Scientist: The target is the polymerase beta nucleotidyltransferase domain-containing protein from Desulfobacteraceae bacterium IS3.

Its sequence is: MEKNRISFLSIEYERKYLDMIRCMTLRIFQGHDCTIFLFGSRAEGKFQRGSDYDIGVSGLDEPTFFRLKARLSDEVEESLIPYKADVVNFDKVSEDFKNIALRNTVLWKRN

The starting nanobody, numbered sequentially along the chain, is: QVQLQESGGGLVQPGGSLRLSCAASGTIDDDDLMGWYRQAPGKERELVASILDDGLALYAESVEGRFTISRDNVKNTLYLQMNSLKPEDTAMYYCRDSLNGSWGQGTQVTVSS

Modelled complex:
């Protein structure tokens, strides 16, 4: 099957994308007292090629969160990363969502 | 504010090489994303390569394997090594800091037989 022929170069690029998104995120949110973590399929190790990055943030007031989310979205779109960063305000999600999402996370920044 | 000045363009035959330089006149923060863009006549400006301060780089499919972006954080200089140039690479080339960038004047690269 053509789409299942994953090269070592593909795996190396997936690591580059992750590292770049993490670095962009940490730079943009620098100086704010907040917690940032990767969740979803990429945090669980079950990601498929083409999966977006699910990034959780807690500890920010809502106007600050939206401003920083917009900056990250713009920077990822201006990069050569072929995926989106889905940034979620964990202070505003349901408890059911939290219970599922927080089962497997990778911490990027502690408050 | 960082000011950026591009240089190193020129006229070259297909298959040739050029090395572009971009000098920054201010302090670039750690982890800044920098990139090289190009604009061909009648086309929109496009990003062709980007790099973080630690050397992690990504490339547009059209230039991957032929172009190499690099940066020297001591000299505050961004480079683009362009090998195996094609007529399709003919464009005005610009460097930019993604967060602070004004566009400079650019440097012209012309690839013709």

Colleague: All the structures and outcomes here are computed predictions, and none has been tested by experiment.

Scientist: After L56Q, in the binder's CDR2 loop, does it bind the target more or less avidly?

Colleague: Less avidly, the prediction suggests. Glutamine replaces a hydrophobic side chain with a polar amide, but neither version can be placed reliably on the target, so contacts can't explain the drop. The starting sequence remains the working design.

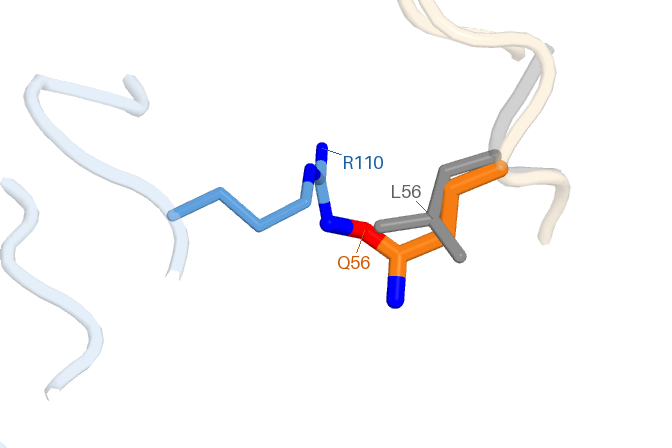
L56Q with target Arg110, the old binder overlaid on the new pose, showing the old side chain in gray, the new one in orange and the target in blue. Only one of the repeated predictions is pictured each time, with dashes for its possible hydrogen bonds; the text counts only contacts that most of the models share.

Scientist: With L56W at the same position, how well does it bind?

Colleague: Less well than the working design, by prediction. Tryptophan is still hydrophobic, though much bulkier. The binding arrangement stays uncertain, leaving the cause open, and Leu56 is kept.

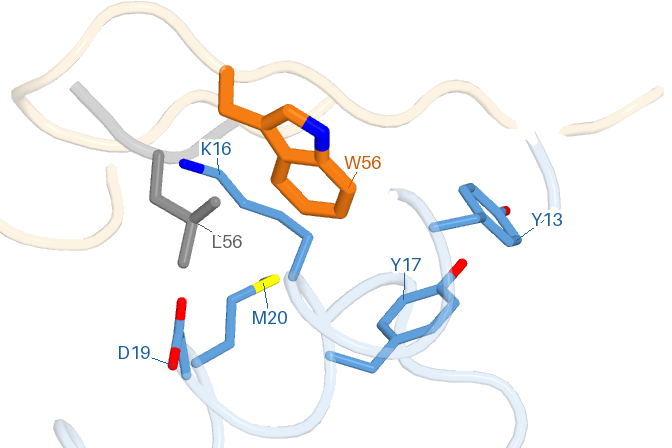
L56W with target Tyr13, Lys16, Tyr17, Asp19 and Met20.

Scientist: Does S50R, also in CDR2, do anything to binding at all?

Colleague: Yes, it weakens predicted binding. A small hydroxyl side chain becomes a long, positively charged one. Arginine may be too large here, but without a dependable structure for either version that is a guess. Ser50 stays.

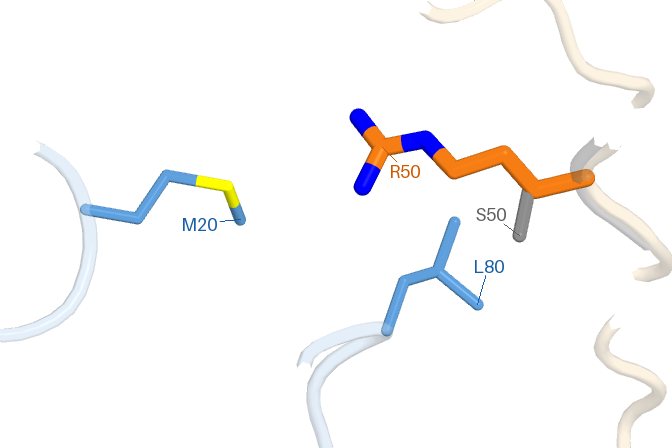
S50R with target Met20 and Leu80, the old binder overlaid on the new pose.

Scientist: After L52V, in the same loop, is binding more or less avid?

Colleague: Far more avid, according to the prediction. The binder now takes up a credible position, with its Val52 resting against Met20, Cys23 and Met24 on a target helix. Those sulfur-containing side chains form a hydrophobic patch that suits a compact nonpolar partner. Valine is one carbon shorter than leucine and may let the loop sit closer, though there is no trustworthy view of Leu52 for comparison. This mutant becomes the working design.

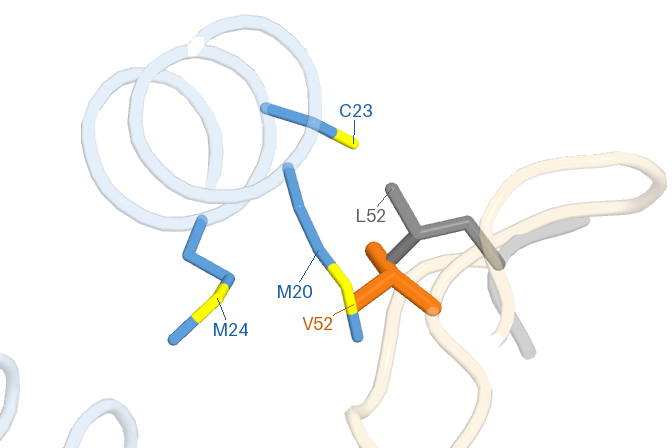
L52V with target Met20, Cys23 and Met24.

Scientist: How well does that design bind after L33Q, in CDR1?

Colleague: Probably less well, going by the prediction. The binder's Leu33 lies against target Glu75, Glu78 and Ser79. Glutamine gains a hydrogen bond to Glu75 but loses touch with Glu78. Meanwhile binder Ser50 loses its contact and hydrogen bond with target Ser79, and binder Ser98 parts from target Glu75. The new bond apparently doesn't repay the disturbance around it, so Leu33 stays.

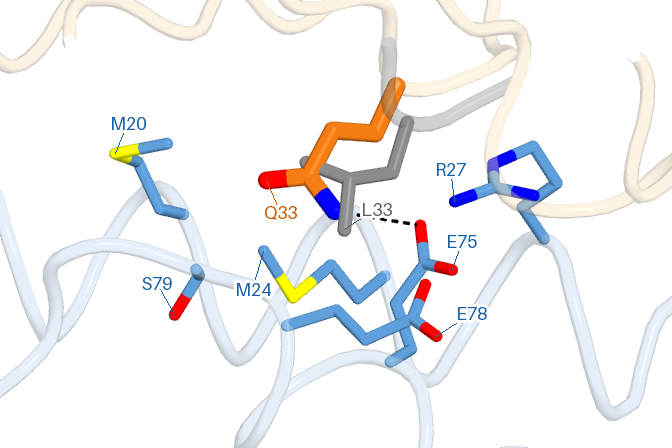
L33Q with target Met20, Met24, Arg27, Glu75, Glu78 and Ser79.

Scientist: Does L99W, in CDR3, make any difference to binding?

Colleague: Yes, it is predicted to strengthen it. The binder's Leu99 only grazes target Arg71. Tryptophan lies against target Arg27, Ile28 and Arg71, and its backbone forms a hydrogen bond with Arg71. Next door, binder Ser98 gains a hydrogen bond to target Glu78. A broad aromatic ring suits both isoleucine and the flat, charged ends of arginines, which plausibly explains the gain. The working design now carries L52V and L99W.

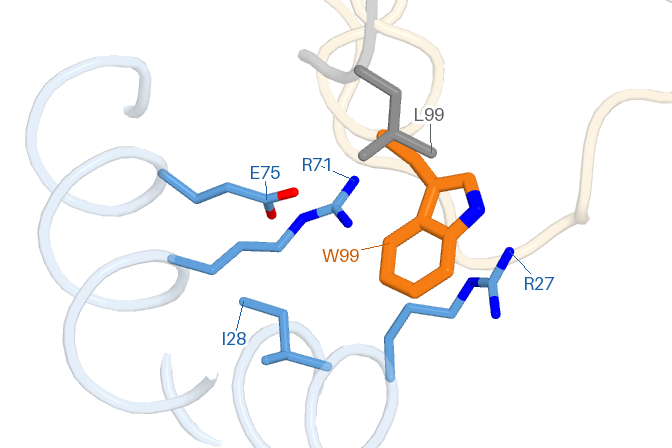
L99W with target Arg27, Ile28, Arg71 and Glu75.

Scientist: After D31I, in CDR1, does the binder hold the target more or less avidly?

Colleague: Much less avidly, as modelled. The binder's Asp31 touches target Arg27, and so does isoleucine, so the contacts alone don't account for such a large loss. Perhaps a negative charge near that arginine helps even without a salt bridge. The mutation is dropped.

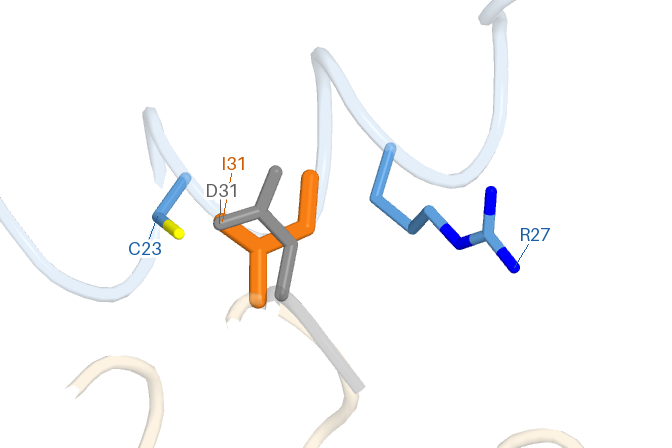
D31I with target Cys23 and Arg27.

Scientist: Back in CDR2, how well does the S50I mutant bind?

Colleague: It is expected to bind far less well. In the working design, Ser50 nestles against Ser79 in a target loop and hydrogen-bonds to its backbone. With isoleucine, the binder no longer has a clear placement. The branched side chain adds bulk and has no hydroxyl, so I infer that this spot needs something small and polar. Ser50 is retained.

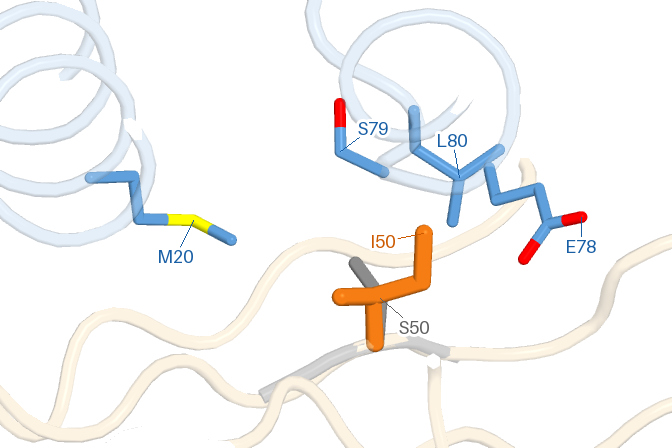
S50I with target Met20, Glu78, Ser79 and Leu80, the mutant overlaid on the earlier design's pose.

Scientist: Does S98D, in CDR3, affect binding at all?

Colleague: Yes, it greatly weakens computed binding. The binder's Ser98 touches target Glu75 and hydrogen-bonds to target Glu78, whereas the mutant finds no convincing fit. A charged aspartate side chain cannot donate that bond, and the neighboring glutamates would probably repel it. The working design keeps serine.

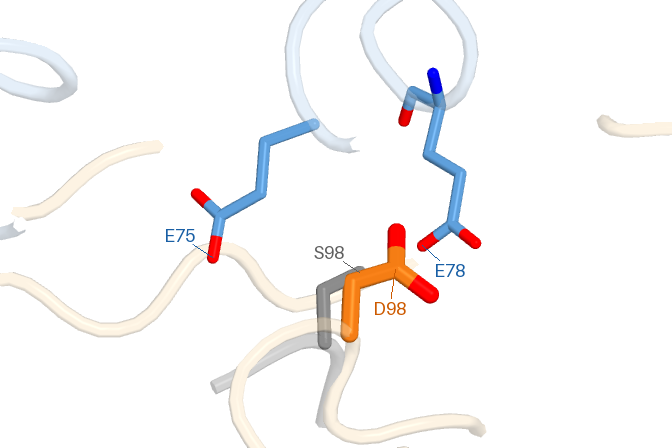
S98D with target Glu75 and Glu78, the mutant overlaid on the earlier design's pose.

Scientist: After D29W, in CDR1, is the binder more or less avid?

Colleague: Less avid, it seems from the prediction. The binder's Asp29 rests against target Arg27 and forms a salt bridge with it. Tryptophan keeps the contact but gives up the charge pairing. From this position, an acid appears to serve the arginine better than an aromatic ring does, and Asp29 stays.

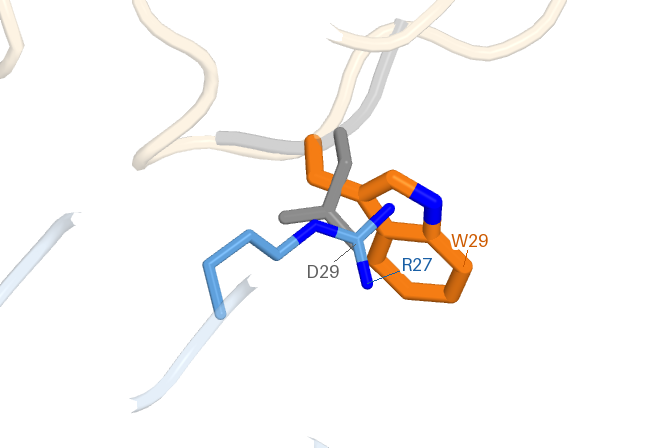
D29W with target Arg27.

Scientist: How well does it bind after D53S, in CDR2?

Colleague: Probably less well than before, as computed. The binder's Asp53 has no consistent contact with the target, while serine just brushes target Cys23 and Arg27. The cost may lie elsewhere. Binder Asp29 and Asp31 stop resting against Arg27, although Asp29 gains a backbone hydrogen bond to it. Binder Asp32 now leans on Arg27 but also sits near the like charge of target Glu75, and the binder's framework Leu47 leaves target Glu78. So a residue without a partner may still shape the interface. Asp53 is kept.

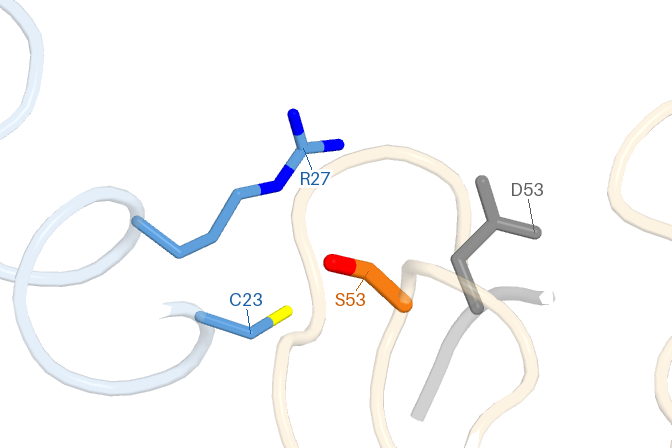
D53S with target Cys23 and Arg27.

Scientist: Does L33F, in CDR1, do anything to binding?

Colleague: Yes, predicted binding falls sharply. Where the binder's Leu33 fits against target Glu75, Glu78 and Ser79, phenylalanine leaves the whole arrangement in doubt. Both are hydrophobic, so the likely problem is shape, with a rigid ring unable to fit where leucine does. The mutation isn't carried forward.

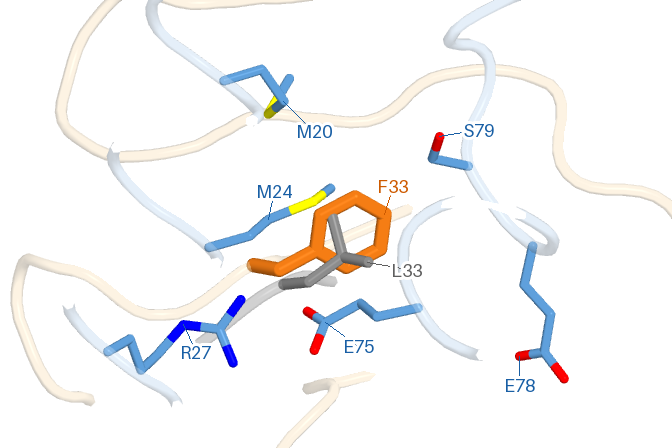
L33F with target Met20, Met24, Arg27, Glu75, Glu78 and Ser79.

Scientist: After L58R, in CDR2, does it bind more or less avidly?

Colleague: Far less avidly, by prediction. The binder's Leu58 sits among target Lys16, Tyr17, Met20, Leu80 and Ile81, spanning a helix and a loop. With arginine, no reliable complex emerges. Putting a positive charge in that largely nonpolar hollow, beside a lysine, is probably costly. Leu58 remains.

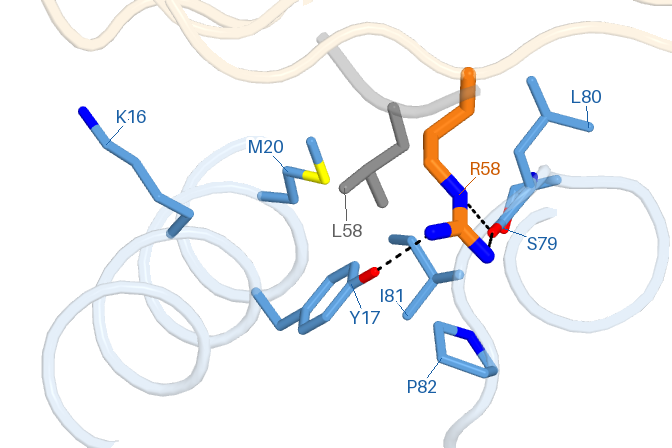
L58R with target residues including Lys16, Tyr17, Met20, Leu80 and Ile81.

Scientist: And how well does it bind with S98H, in CDR3?

Colleague: Less well than the working design, the prediction says. Histidine touches target Glu78 but lacks serine's hydrogen bond to it, as well as the contact with target Glu75. Its backbone does gain a hydrogen bond to target Arg71, and binder Leu33 trades target Glu78 for Met24. Taken with S98D, this suggests that a small hydrogen-bond donor best suits these glutamates. Ser98 stays.

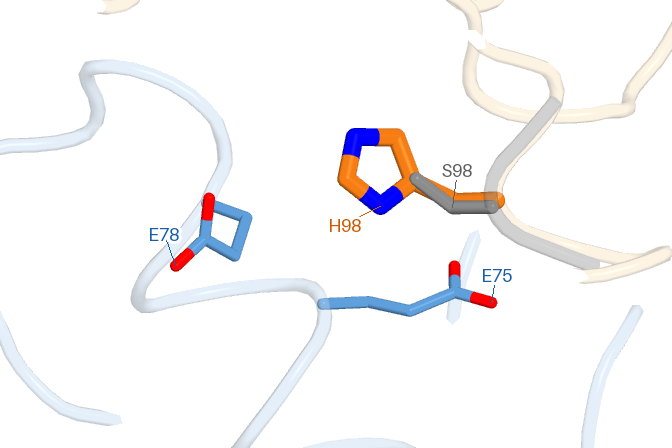
S98H with target Glu75 and Glu78.

Scientist: Does D32Y, in CDR1, change binding at all?

Colleague: Yes, it weakens modelled binding a great deal. The binder's Asp32 forms a salt bridge with target Arg27, whereas tyrosine merely lies against it. Binder Asp29 also loses its contact and salt bridge with Arg27, and binder Trp99 comes away from target Ile28. Asp32 may therefore help hold the arginine where its other partners can reach it. The working design is unchanged.

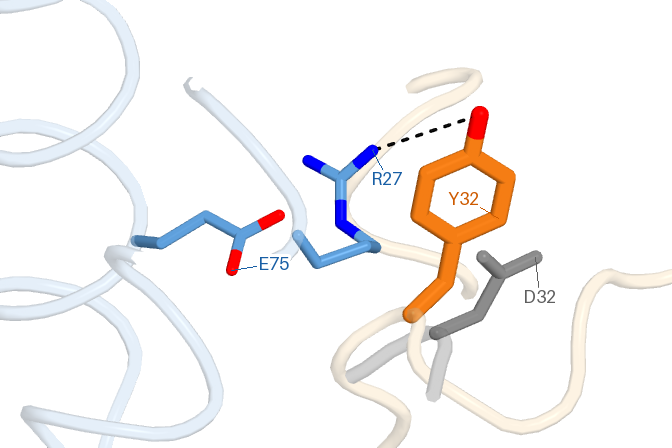
D32Y with target Arg27 and Glu75.

Scientist: After L33I, next door, is binding more or less avid?

Colleague: Much less avid, as predicted. Isoleucine touches target Met24 in place of leucine's partners Glu75, Glu78 and Ser79. Binder Leu47 also separates from target Glu78, and binder Ser50 loses its contact and hydrogen bond with target Ser79. Isoleucine has the same atoms as leucine but branches nearer the backbone, which seems enough to unseat this part of the interface. Leucine is kept.

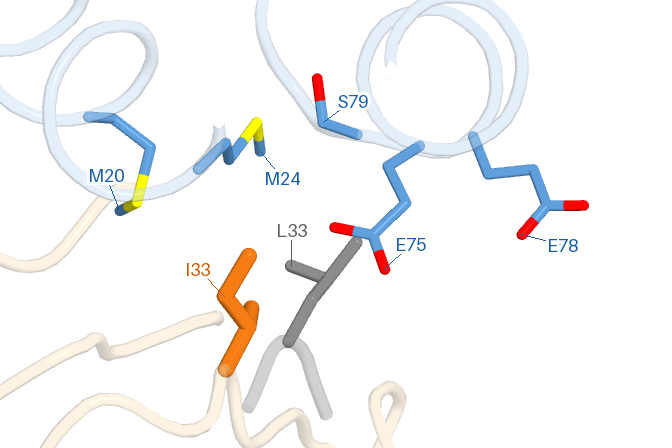
L33I with target Met20, Met24, Glu75, Glu78 and Ser79.

Scientist: How well does it bind with L33S instead?

Colleague: Far less well, according to the prediction. The binder loses its well-defined position, and serine is probably too short to cover target Glu75, Glu78 and Ser79 as leucine does. Since glutamine, phenylalanine and isoleucine also fall behind, leucine's particular size and shape appear to matter. This mutation is dropped too.

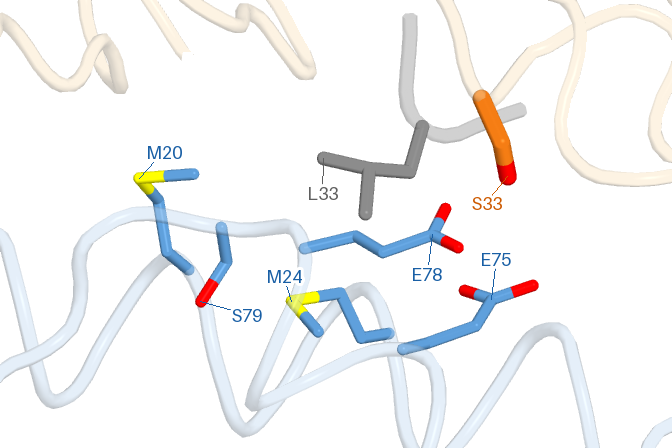
L33S with target Met20, Met24, Glu75, Glu78 and Ser79, the mutant overlaid on the earlier design's pose.

Scientist: Which design comes out best overall?

Colleague: The one carrying L52V and L99W. It is predicted to bind far better than the starting nanobody, with moderate confidence in the modelled interface.

Its sequence is: QVQLQESGGGLVQPGGSLRLSCAASGTIDDDDLMGWYRQAPGKERELVASIVDDGLALYAESVEGRFTISRDNVKNTLYLQMNSLKPEDTAMYYCRDSWNGSWGQGTQVTVSS

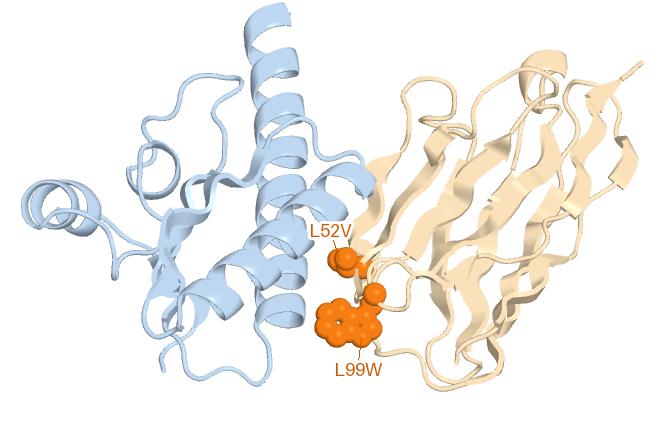
The whole final complex, with the target in pale blue, the binder in pale orange and the side chains changed by L52V and L99W as orange spheres.

Scientist: So what does this target want from a binder?

Colleague: The predictions favor closely fitted hydrophobic side chains. On the binder, that means a compact Val52 against target Cys23 and Met24, Leu56 against target Asp19 and Met20, and Leu58 in the hollow around target Tyr17, Met20, Leu80 and Ile81. Binder Leu33 and Leu47 cover the stretch around target Glu78 and Ser79, and a large aromatic at binder position 99 reaches target Arg27, Ile28 and Arg71.

They also favor matched polar partners. Binder Asp29, Asp31 and Asp32 gather around target Arg27, while the small hydroxyl side chains of binder Ser50 and Ser98 meet the target's Ser79 backbone and Glu78, respectively. Binder Arg96 forms a salt bridge with Glu78, and binder Glu64 and the Ala57 backbone hydrogen-bond to target Tyr13 and Lys16, respectively, though no mutant tests these positions or Leu47.

On the binder, the predictions argue against removing the CDR1 acids or Asp53, enlarging either serine, putting a negative charge at 98 or a positive one at 58, and replacing Leu33 even with a close chemical relative.